Q: The target is DNA-directed RNA polymerase subunit omega from Planctomycetota.

Target, whose residues take no prefix: MNYKSLDTLINQVGGPLRLTTLIISRARQLTKKAEPYIETEIDDPVEIAFAELMQNKIMLNDEEKK

Starting antibody Fv, with heavy (H:) and light (L:) chains each numbered sequentially: VH: QVQLVQSGAEVKKPGSSVKVSCKASGGTYSNLAISWVRQAPGQGLEWMGWIILKRGTTNYAQKFQGRVIITADESSNTAYMELNSLKSEDTAVYYCAKMGEKDDDSNIVIYEPLLDIWGQGTMVTVSS VL: DIVLTQTPLSLPVSLGDQASISCRSSQSVVKYGGDPLLHWYLQKPGQSPKLLIYKASNRASGVPDRFSGSGSGTDFTLKISRVEAEDLGVYFCSQDDEYNRQTFGAGTKLELK

In silico complex, binder last:
Amino acid sequence: MNYKSLDTLINQVGGPLRLTTLIISRARQLTKKAEPYIETEIDDPVEIAFAELMQNKIMLNDEEKK
Amino acid sequence: QVQLVQSGAEVKKPGSSVKVSCKASGGTYSNLAISWVRQAPGQGLEWMGWIILKRGTTNYAQKFQGRVIITADESSNTAYMELNSLKSEDTAVYYCAKMGEKDDDSNIVIYEPLLDIWGQGTMVTVSS
Amino acid sequence: DIVLTQTPLSLPVSLGDQASISCRSSQSVVKYGGDPLLHWYLQKPGQSPKLLIYKASNRASGVPDRFSGSGSGTDFTLKISRVEAEDLGVYFCSQDDEYNRQTFGAGTKLELK
Repeated sequence: MNYKSLDTLINQVGGPLRLTTLIISRARQLTKKAEPYIETEIDDPVEIAFAELMQNKIMLNDEEKK
Repeated sequence: QVQLVQSGAEVKKPGSSVKVSCKASGGTYSNLAISWVRQAPGQGLEWMGWIILKRGTTNYAQKFQGRVIITADESSNTAYMELNSLKSEDTAVYYCAKMGEKDDDSNIVIYEPLLDIWGQGTMVTVSS
Repeated sequence: DIVLTQTPLSLPVSLGDQASISCRSSQSVVKYGGDPLLHWYLQKPGQSPKLLIYKASNRASGVPDRFSGSGSGTDFTLKISRVEAEDLGVYFCSQDDEYNRQTFGAGTKLELK
């Protein structure tokens, strides 16, 4: 992961803490066998979560749970 | 239920710009994402781009890259589509539509460009 | 870029007929969670488009069960088992790529003979 891509993702999510929270939360879901929202051969849950974010598939929830 | 109301019809000269608004009401707006789709008279649908309102994250169709600017005003729950350097072939109805989202966890939203709620359309006529 | 080719472009029917509309993609349609990201919309005269079928085979809320979608890879089909007057209009297929960018087919006009 290069600095340029990471800075872009930080801005996309609205801050480095928000990015960390998103990636950890999604990686935990993927470790528990959630289906990826990308077609990939990647096995690592953290790498999958970053790819999902880079492909605009996921974001942090800014709403109360319905 | 989210409802989308667009600004009124416009008549423009070639070379000018148009900015169409799309106001969302009746729902939760933290995760709202709006797609813009146009339809020339008697023609099919053509995707222009989308925006996630709160984050301002955009993605543009390659055909419109450099001519379209999609923005949002969070305080008014309004998305805007601005199309520059207008030509006669830009005469069309411009729709905004709400993208689908899935949320079965309070931490993560998944965006899908399923356009389940559409605005009424805004006719833009470009005539010399 | 992906091109969606719909056939036929015009489909004249009588009420009560079965109708079938094809959408062919120039590339395999992206799948997430096993579901192809291929959708169908109906635009009735003078109205905005309305979502009909999403992810190839799932009916949107309020869509009657006479509408069904099927397909995978590059070939997708929308079927109407018994056409009613409210079904007349233009049907569009659409697909989403891996970056949520959209493409629409040219449309199929379902009209009375």

A: All structures and binding effects here are predictions from modelled interfaces, not measurements.

Q: What does H:Asp104Phe + H:Val109Leu + L:Tyr32Gly + L:Tyr99Arg do?

A: Predicted binding is weaker, so the starting design remains the incumbent, the best so far. There, H:Val109 in CDR-H3 pairs its backbone with Met59 and touches Asn61, L:Tyr32 rests on Tyr37, L:Tyr99 meets Gln55, and H:Asp104 has no steady partner. The mutant cannot be placed reliably on the target, and no single change can be blamed.

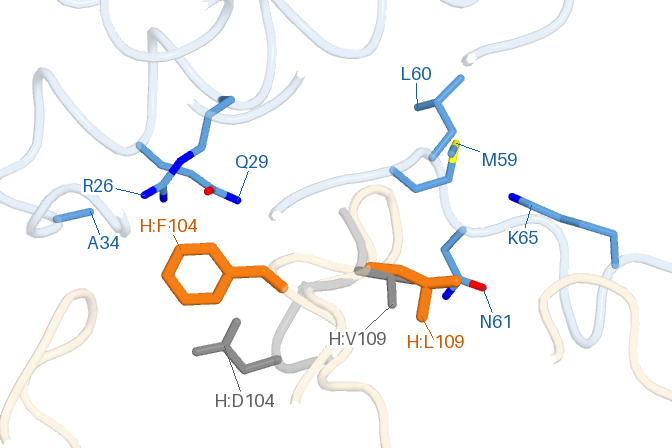
H:Val109Leu and H:Asp104Phe are shown with Gln29, Met59 and Asn61, with old side chains gray, new ones orange and target residues blue. In every panel, a dashed line is a polar contact in that particular model; a bond that most other predictions lack is treated as absent in the text.

Q: How does H:Asn107Thr in CDR-H3 fare?

A: It ties in silico and is not kept. Asparagine hydrogen-bonds to Ser25, whereas threonine only rests against it. The backbone pairing with Asn61 survives, which may be why another small polar residue is tolerated.

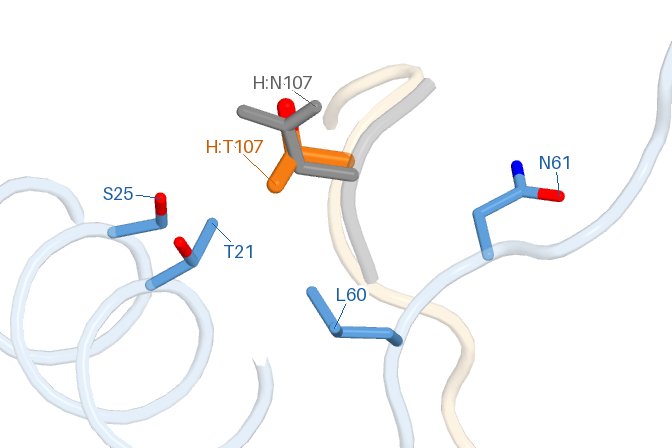
H:Asn107Thr is shown with Thr21, Ser25 and Asn61.

Q: And H:Arg55Lys in CDR-H2?

A: This change is predicted to destabilize the complex, and the incumbent stays. Arginine hydrogen-bonds to the Val13 backbone and forms a salt bridge with Asp62, despite lying near the positive Arg18. The mutant's placement is too uncertain to read contacts from. Since lysine keeps the charge, the missing feature may be arginine's broad, flat end.

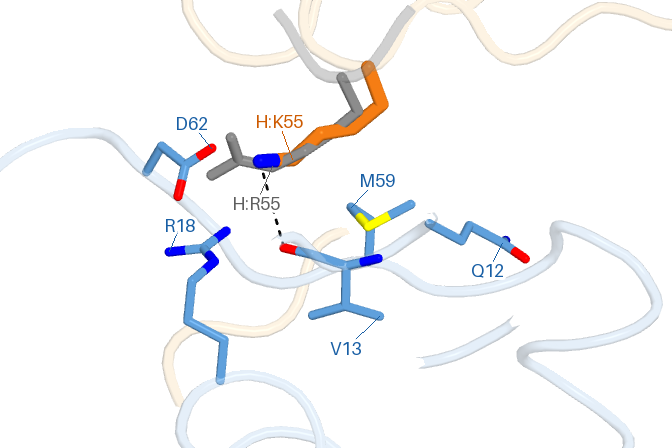
H:Arg55Lys appears with Val13, Arg18 and Asp62.

Q: What about H:Arg55Lys + H:Thr57Ile + H:Ser106Phe + H:Tyr111Glu?

A: The mutant underperforms in silico and is dropped. In the incumbent, H:Thr57 touches Gln12, the H:Ser106 backbone bonds to Asn61, and H:Tyr111 pairs backbones with Lys57 while lying against Met59. No dependable arrangement emerges for the mutant. The lysine is already unfavorable alone, so the effects of the other changes are unknown.

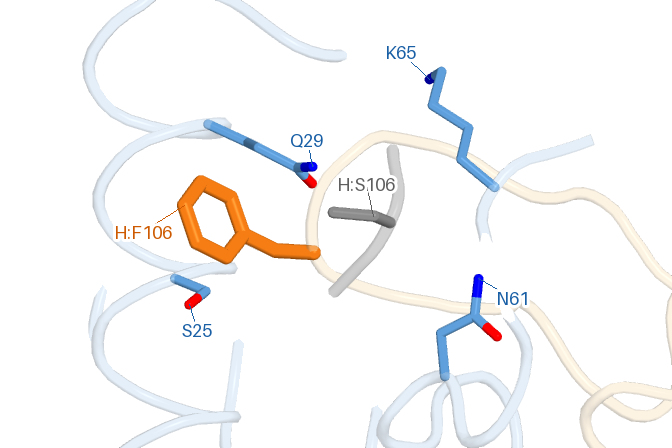
H:Ser106Phe, laid onto the earlier design's pose, is shown with Ser25, Gln29 and Asn61.

Q: What happens with H:Ile110Val in CDR-H3?

A: Predicted binding is stronger, making this the new incumbent. Both residues sit against Tyr37, and valine keeps the branched, hydrophobic character with one less carbon. It may fit more easily beside the ring, but the contacts do not explain the gain.

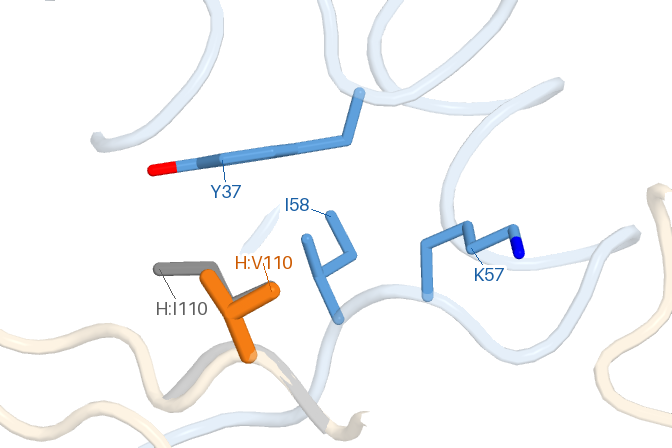
H:Ile110Val is shown with Tyr37, Lys57 and Ile58.

Q: How does H:Thr28Ser + H:Ile108Val compare?

A: It outperforms the incumbent in silico, and both changes carry forward. In CDR-H1, H:Ser28 only grazes Glu63, as threonine does. In CDR-H3, H:Val108 keeps isoleucine's contacts with Ser25, Arg26 and Ile58 and adds Leu22. Elsewhere, the backbones of L:Asp97 and L:Glu98 gain hydrogen bonds to Lys57 and Gln55, respectively. A smaller side chain may seat the loop better against the target's helix, though neither change is tested alone.

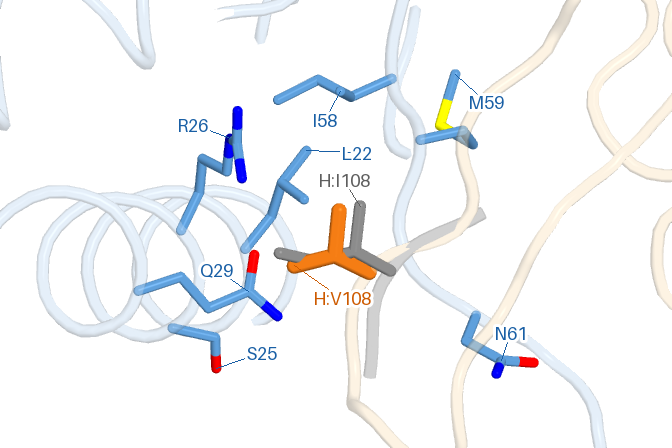
H:Ile108Val appears with Leu22, Ser25, Arg26 and Ile58.

Q: What does L:Tyr32Ser in CDR-L1 do?

A: It is predicted to stabilize the complex and joins the incumbent. Tyrosine lies against Pro36 and Tyr37, while serine still touches Tyr37 and also hydrogen-bonds to its backbone. Neighboring L:Gly33 now pairs backbones with Pro36, and H:Ser28 gains a hydrogen bond to Glu63. A small polar residue plausibly lets CDR-L1 approach the main chain of this target loop.

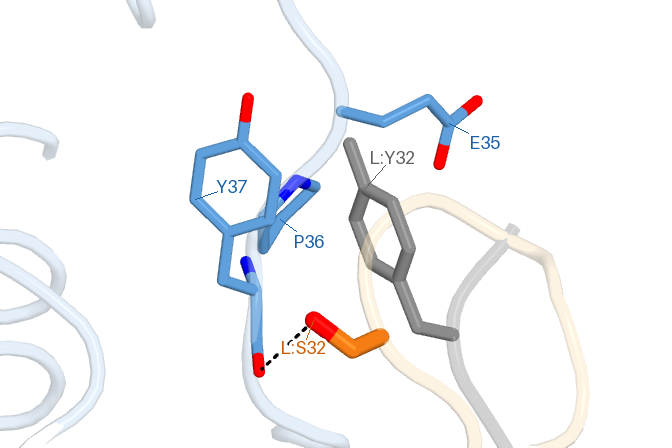
L:Tyr32Ser is shown with Glu35, Pro36 and Tyr37.

Q: And H:Val109Met + L:Lys31Arg?

A: Predicted binding weakens, so neither is kept. H:Met109 retains the backbone pairing with Met59 and the contact with Asn61, but loses valine's packing against Met59. L:Arg31, like lysine, touches Glu39 and bonds to it through its own backbone. Farther off, H:Arg55 lets go of Val13, and H:Ser28 loses its bond to Glu63. Flexible methionine may support the paired strand less well than beta-branched valine, although this mutant cannot separate the changes.

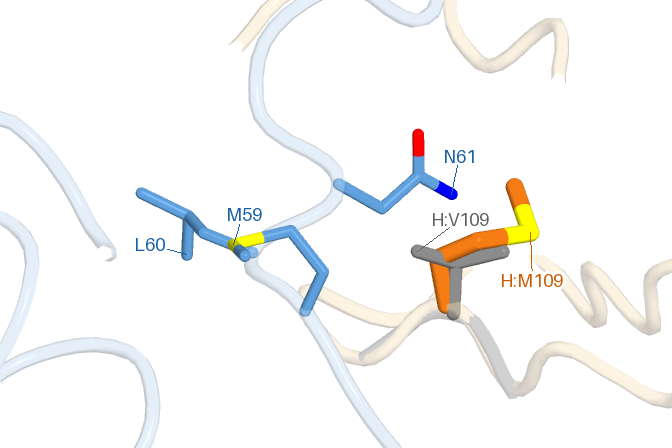
H:Val109Met is shown with Met59, Leu60 and Asn61.

Q: What comes of H:Thr57Val + H:Lys102Arg + H:Asp104Leu + H:Ser106Pro?

A: This mutant outperforms in silico and becomes the incumbent. H:Val57 touches Gln12 as threonine does, and H:Arg102, like lysine, only brushes Tyr37. H:Leu104 settles against Tyr37, which aspartate hardly reaches. H:Pro106 gives up serine's hydrogen bonds to Gln29 and Asn61 and just skims Asn61 and Lys66, but H:Asp105 takes over those bonds, and H:Asn107 adds packing against Ser25. Hydrophobic cover for Tyr37 and a stiffer loop could both help, but the credit belongs to the set.

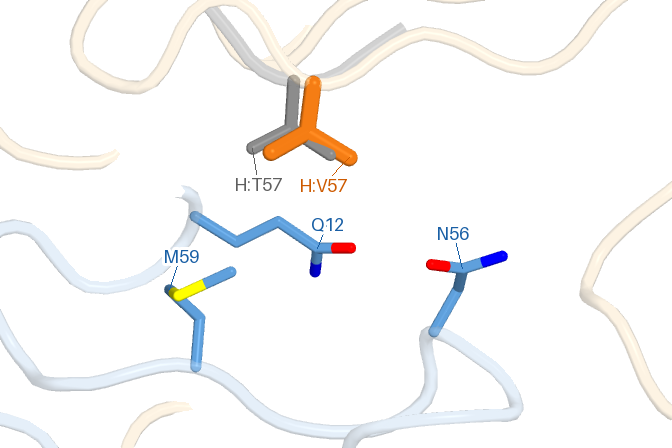
H:Thr57Val appears with Gln12, Asn56 and Met59.

Q: How about L:Val30Tyr in CDR-L1?

A: Predicted binding is about the same, and valine stays. Valine scarcely reaches Glu39, whereas tyrosine lies against Ile38 and Glu39 and hydrogen-bonds to the Glu39 backbone. The added contacts bring no clear benefit, for reasons the structure leaves open.

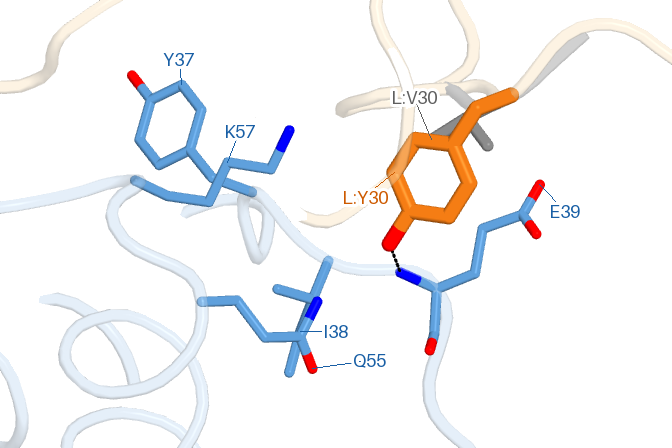
L:Val30Tyr is shown with Tyr37, Ile38 and Glu39.

Q: What does L:Gly33Leu do in the same loop?

A: It draws level in silico and is not adopted. Leucine trades glycine's backbone pairing with Pro36 for packing against Glu35 and Tyr37. H:Arg55 shifts its hydrogen bond from Val13 to Gln12 and loses its salt bridge, while L:Lys31 loses its bond to Glu39 and L:Tyr99 gains one to Asn56. The gains and losses may cancel.

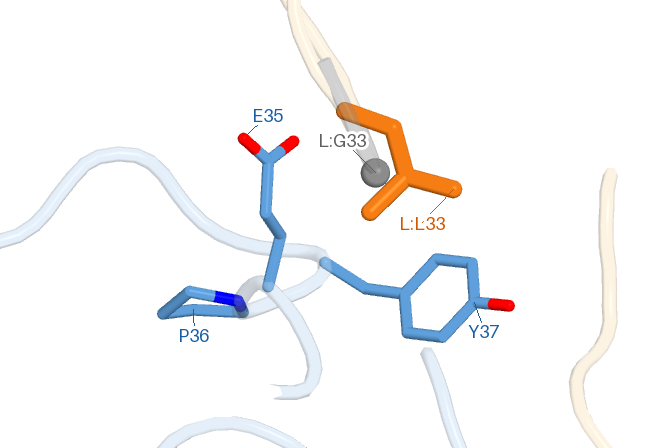
L:Gly33Leu appears with Glu35, Pro36 and Tyr37.

Q: And H:Arg55Trp + H:Asp103Ser?

A: The complex's predicted stability hardly changes, so the incumbent stands. Tryptophan loses arginine's bonds to Val13 and Asp62, but lies against Val13, Arg18, Met59 and Leu60 and hydrogen-bonds to the Leu60 backbone. H:Lys54 takes up a salt bridge with Asp62, though the negative H:Glu74 also comes near it. H:Ser103 keeps the bond to Asn61 without aspartate's repulsion from Glu63. This fits the idea that a broad, flat side chain suits the H:Arg55 site, though the serine could be compensating.

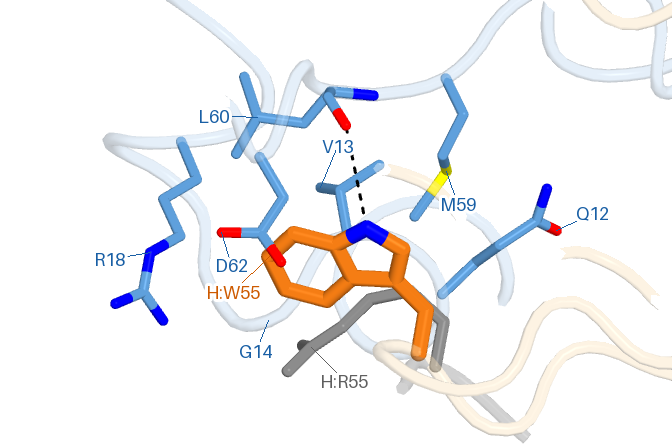
H:Arg55Trp is shown with Val13, Arg18, Met59, Leu60 and Asp62.

Q: How does L:Glu98Asp in CDR-L3 fare?

A: It is neutral in silico and is left out. Either residue bonds to Gln55 through its own backbone, so side-chain length probably matters little. Elsewhere, the L:Ser32 bond to Tyr37 and the H:Asn107 packing against Ser25 disappear without evident cost.

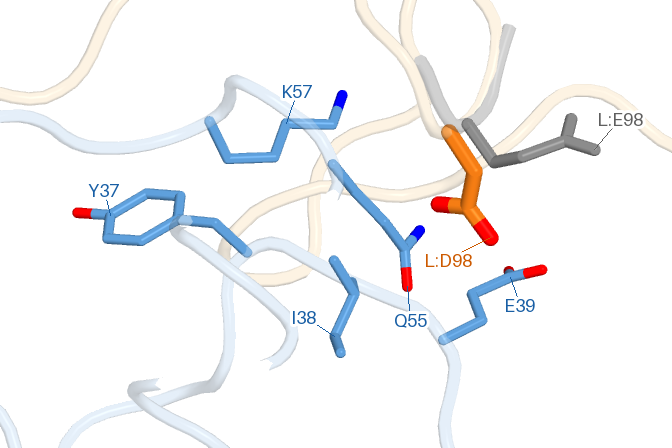
L:Glu98Asp is shown with Glu39, Gln55 and Lys57.

Q: What about H:Asp103Ser + H:Val109Pro?

A: Predicted binding is far weaker, and the incumbent stays. There, H:Asp103 bonds to Asn61 and H:Val109 pairs backbones with Met59, but the mutant has no trustworthy bound structure. Proline lacks the amide hydrogen used in strand pairing and restricts the backbone. It is the likelier cause, since H:Asp103Ser also appears in a mutant that ties, but it is not tested alone.

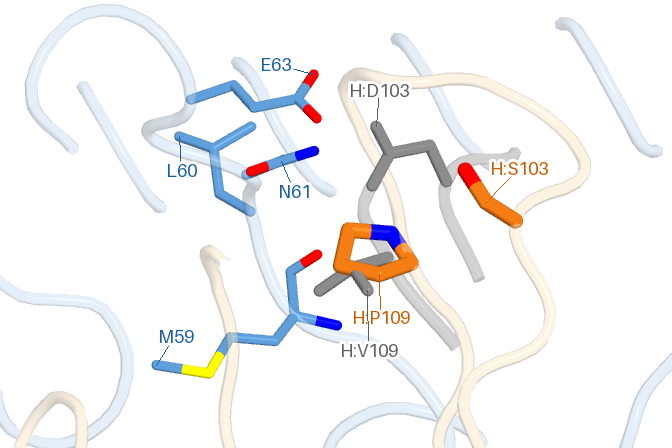
H:Val109Pro and H:Asp103Ser appear with Met59, Asn61 and Glu63.

Q: What does L:Lys31Arg do by itself?

A: Predicted binding is essentially unchanged, and lysine is retained. Arginine keeps the backbone bond to Glu39 but loses the packing against it. This points toward H:Val109Met as the problem in the earlier pair, although the incumbent has since changed.

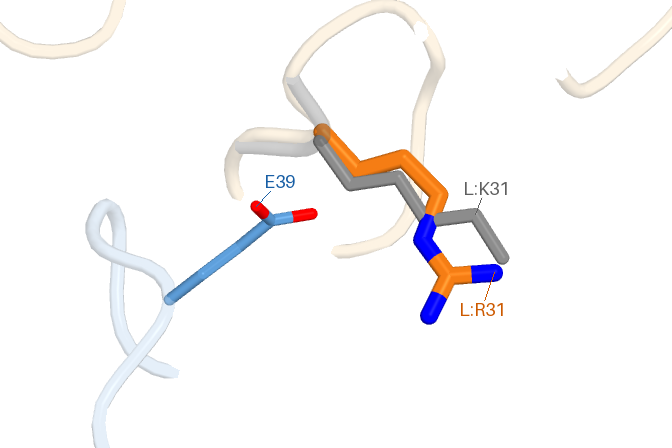
L:Lys31Arg is shown with Glu39.

Q: And H:Asp103Arg in CDR-H3?

A: It matches the incumbent in silico and is not carried forward. Arginine turns repulsion from Glu63 into a salt bridge, but only touches Asn61 where aspartate hydrogen-bonds. A backbone bond to Asn61 passes from H:Asp105 to H:Pro106, and packing is lost between H:Asn107 and Ser25 and between H:Val109 and Met59. Those losses may offset the better charge match.

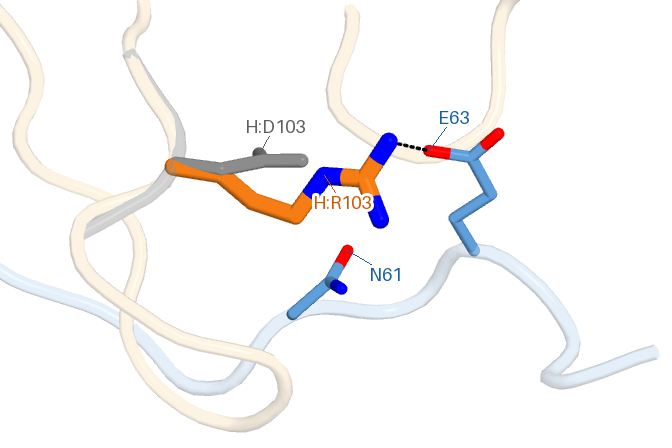
H:Asp103Arg is shown with Asn61 and Glu63.

Q: Which design is best overall?

A: It carries H:Thr28Ser + H:Thr57Val + H:Lys102Arg + H:Asp104Leu + H:Ser106Pro + H:Ile108Val + H:Ile110Val + L:Tyr32Ser. Its predicted binding is far stronger than the starting design's, and its interface is modelled with confidence.

Its sequence: VH: QVQLVQSGAEVKKPGSSVKVSCKASGGSYSNLAISWVRQAPGQGLEWMGWIILKRGVTNYAQKFQGRVIITADESSNTAYMELNSLKSEDTAVYYCAKMGERDLDPNVVVYEPLLDIWGQGTMVTVSS VL: DIVLTQTPLSLPVSLGDQASISCRSSQSVVKSGGDPLLHWYLQKPGQSPKLLIYKASNRASGVPDRFSGSGSGTDFTLKISRVEAEDLGVYFCSQDDEYNRQTFGAGTKLELK

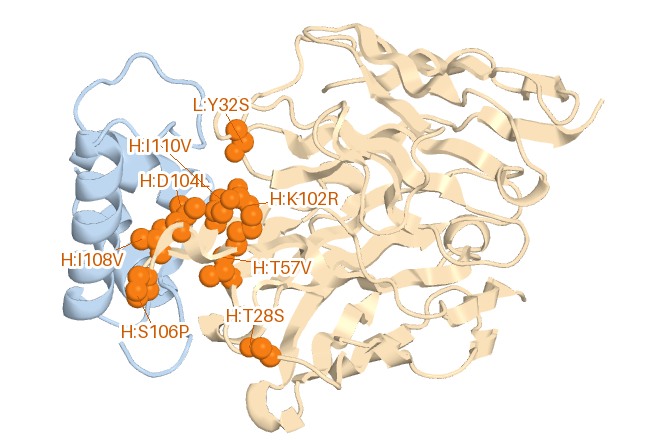
The whole final complex has the target pale blue, the binder pale orange and side chains that differ from the start as orange spheres.

Q: What does this target want from a binder?

A: The predictions favor a CDR-H3 that runs along the target's strand, with H:Asn107, H:Val109 and H:Tyr111 pairing backbones with Asn61, Met59 and Lys57. Between them, they favor compact hydrophobic residues, with H:Val110 on Tyr37 and, less certainly, H:Val108 against the helix. Tyr37 also suits the small, polar L:Ser32, while the hydrophobic H:Leu104 is supported only as part of a set. Near Val13, they favor H:Arg55, with tryptophan a possible alternative.

They disfavor lysine in place of H:Arg55 and suggest preserving H:Val109, since every mutant replacing it underperforms in silico, especially the proline one, though always alongside other changes. Extra bulk at L:Val30 or L:Gly33, or a salt bridge to Glu63, brings no clear predicted gain.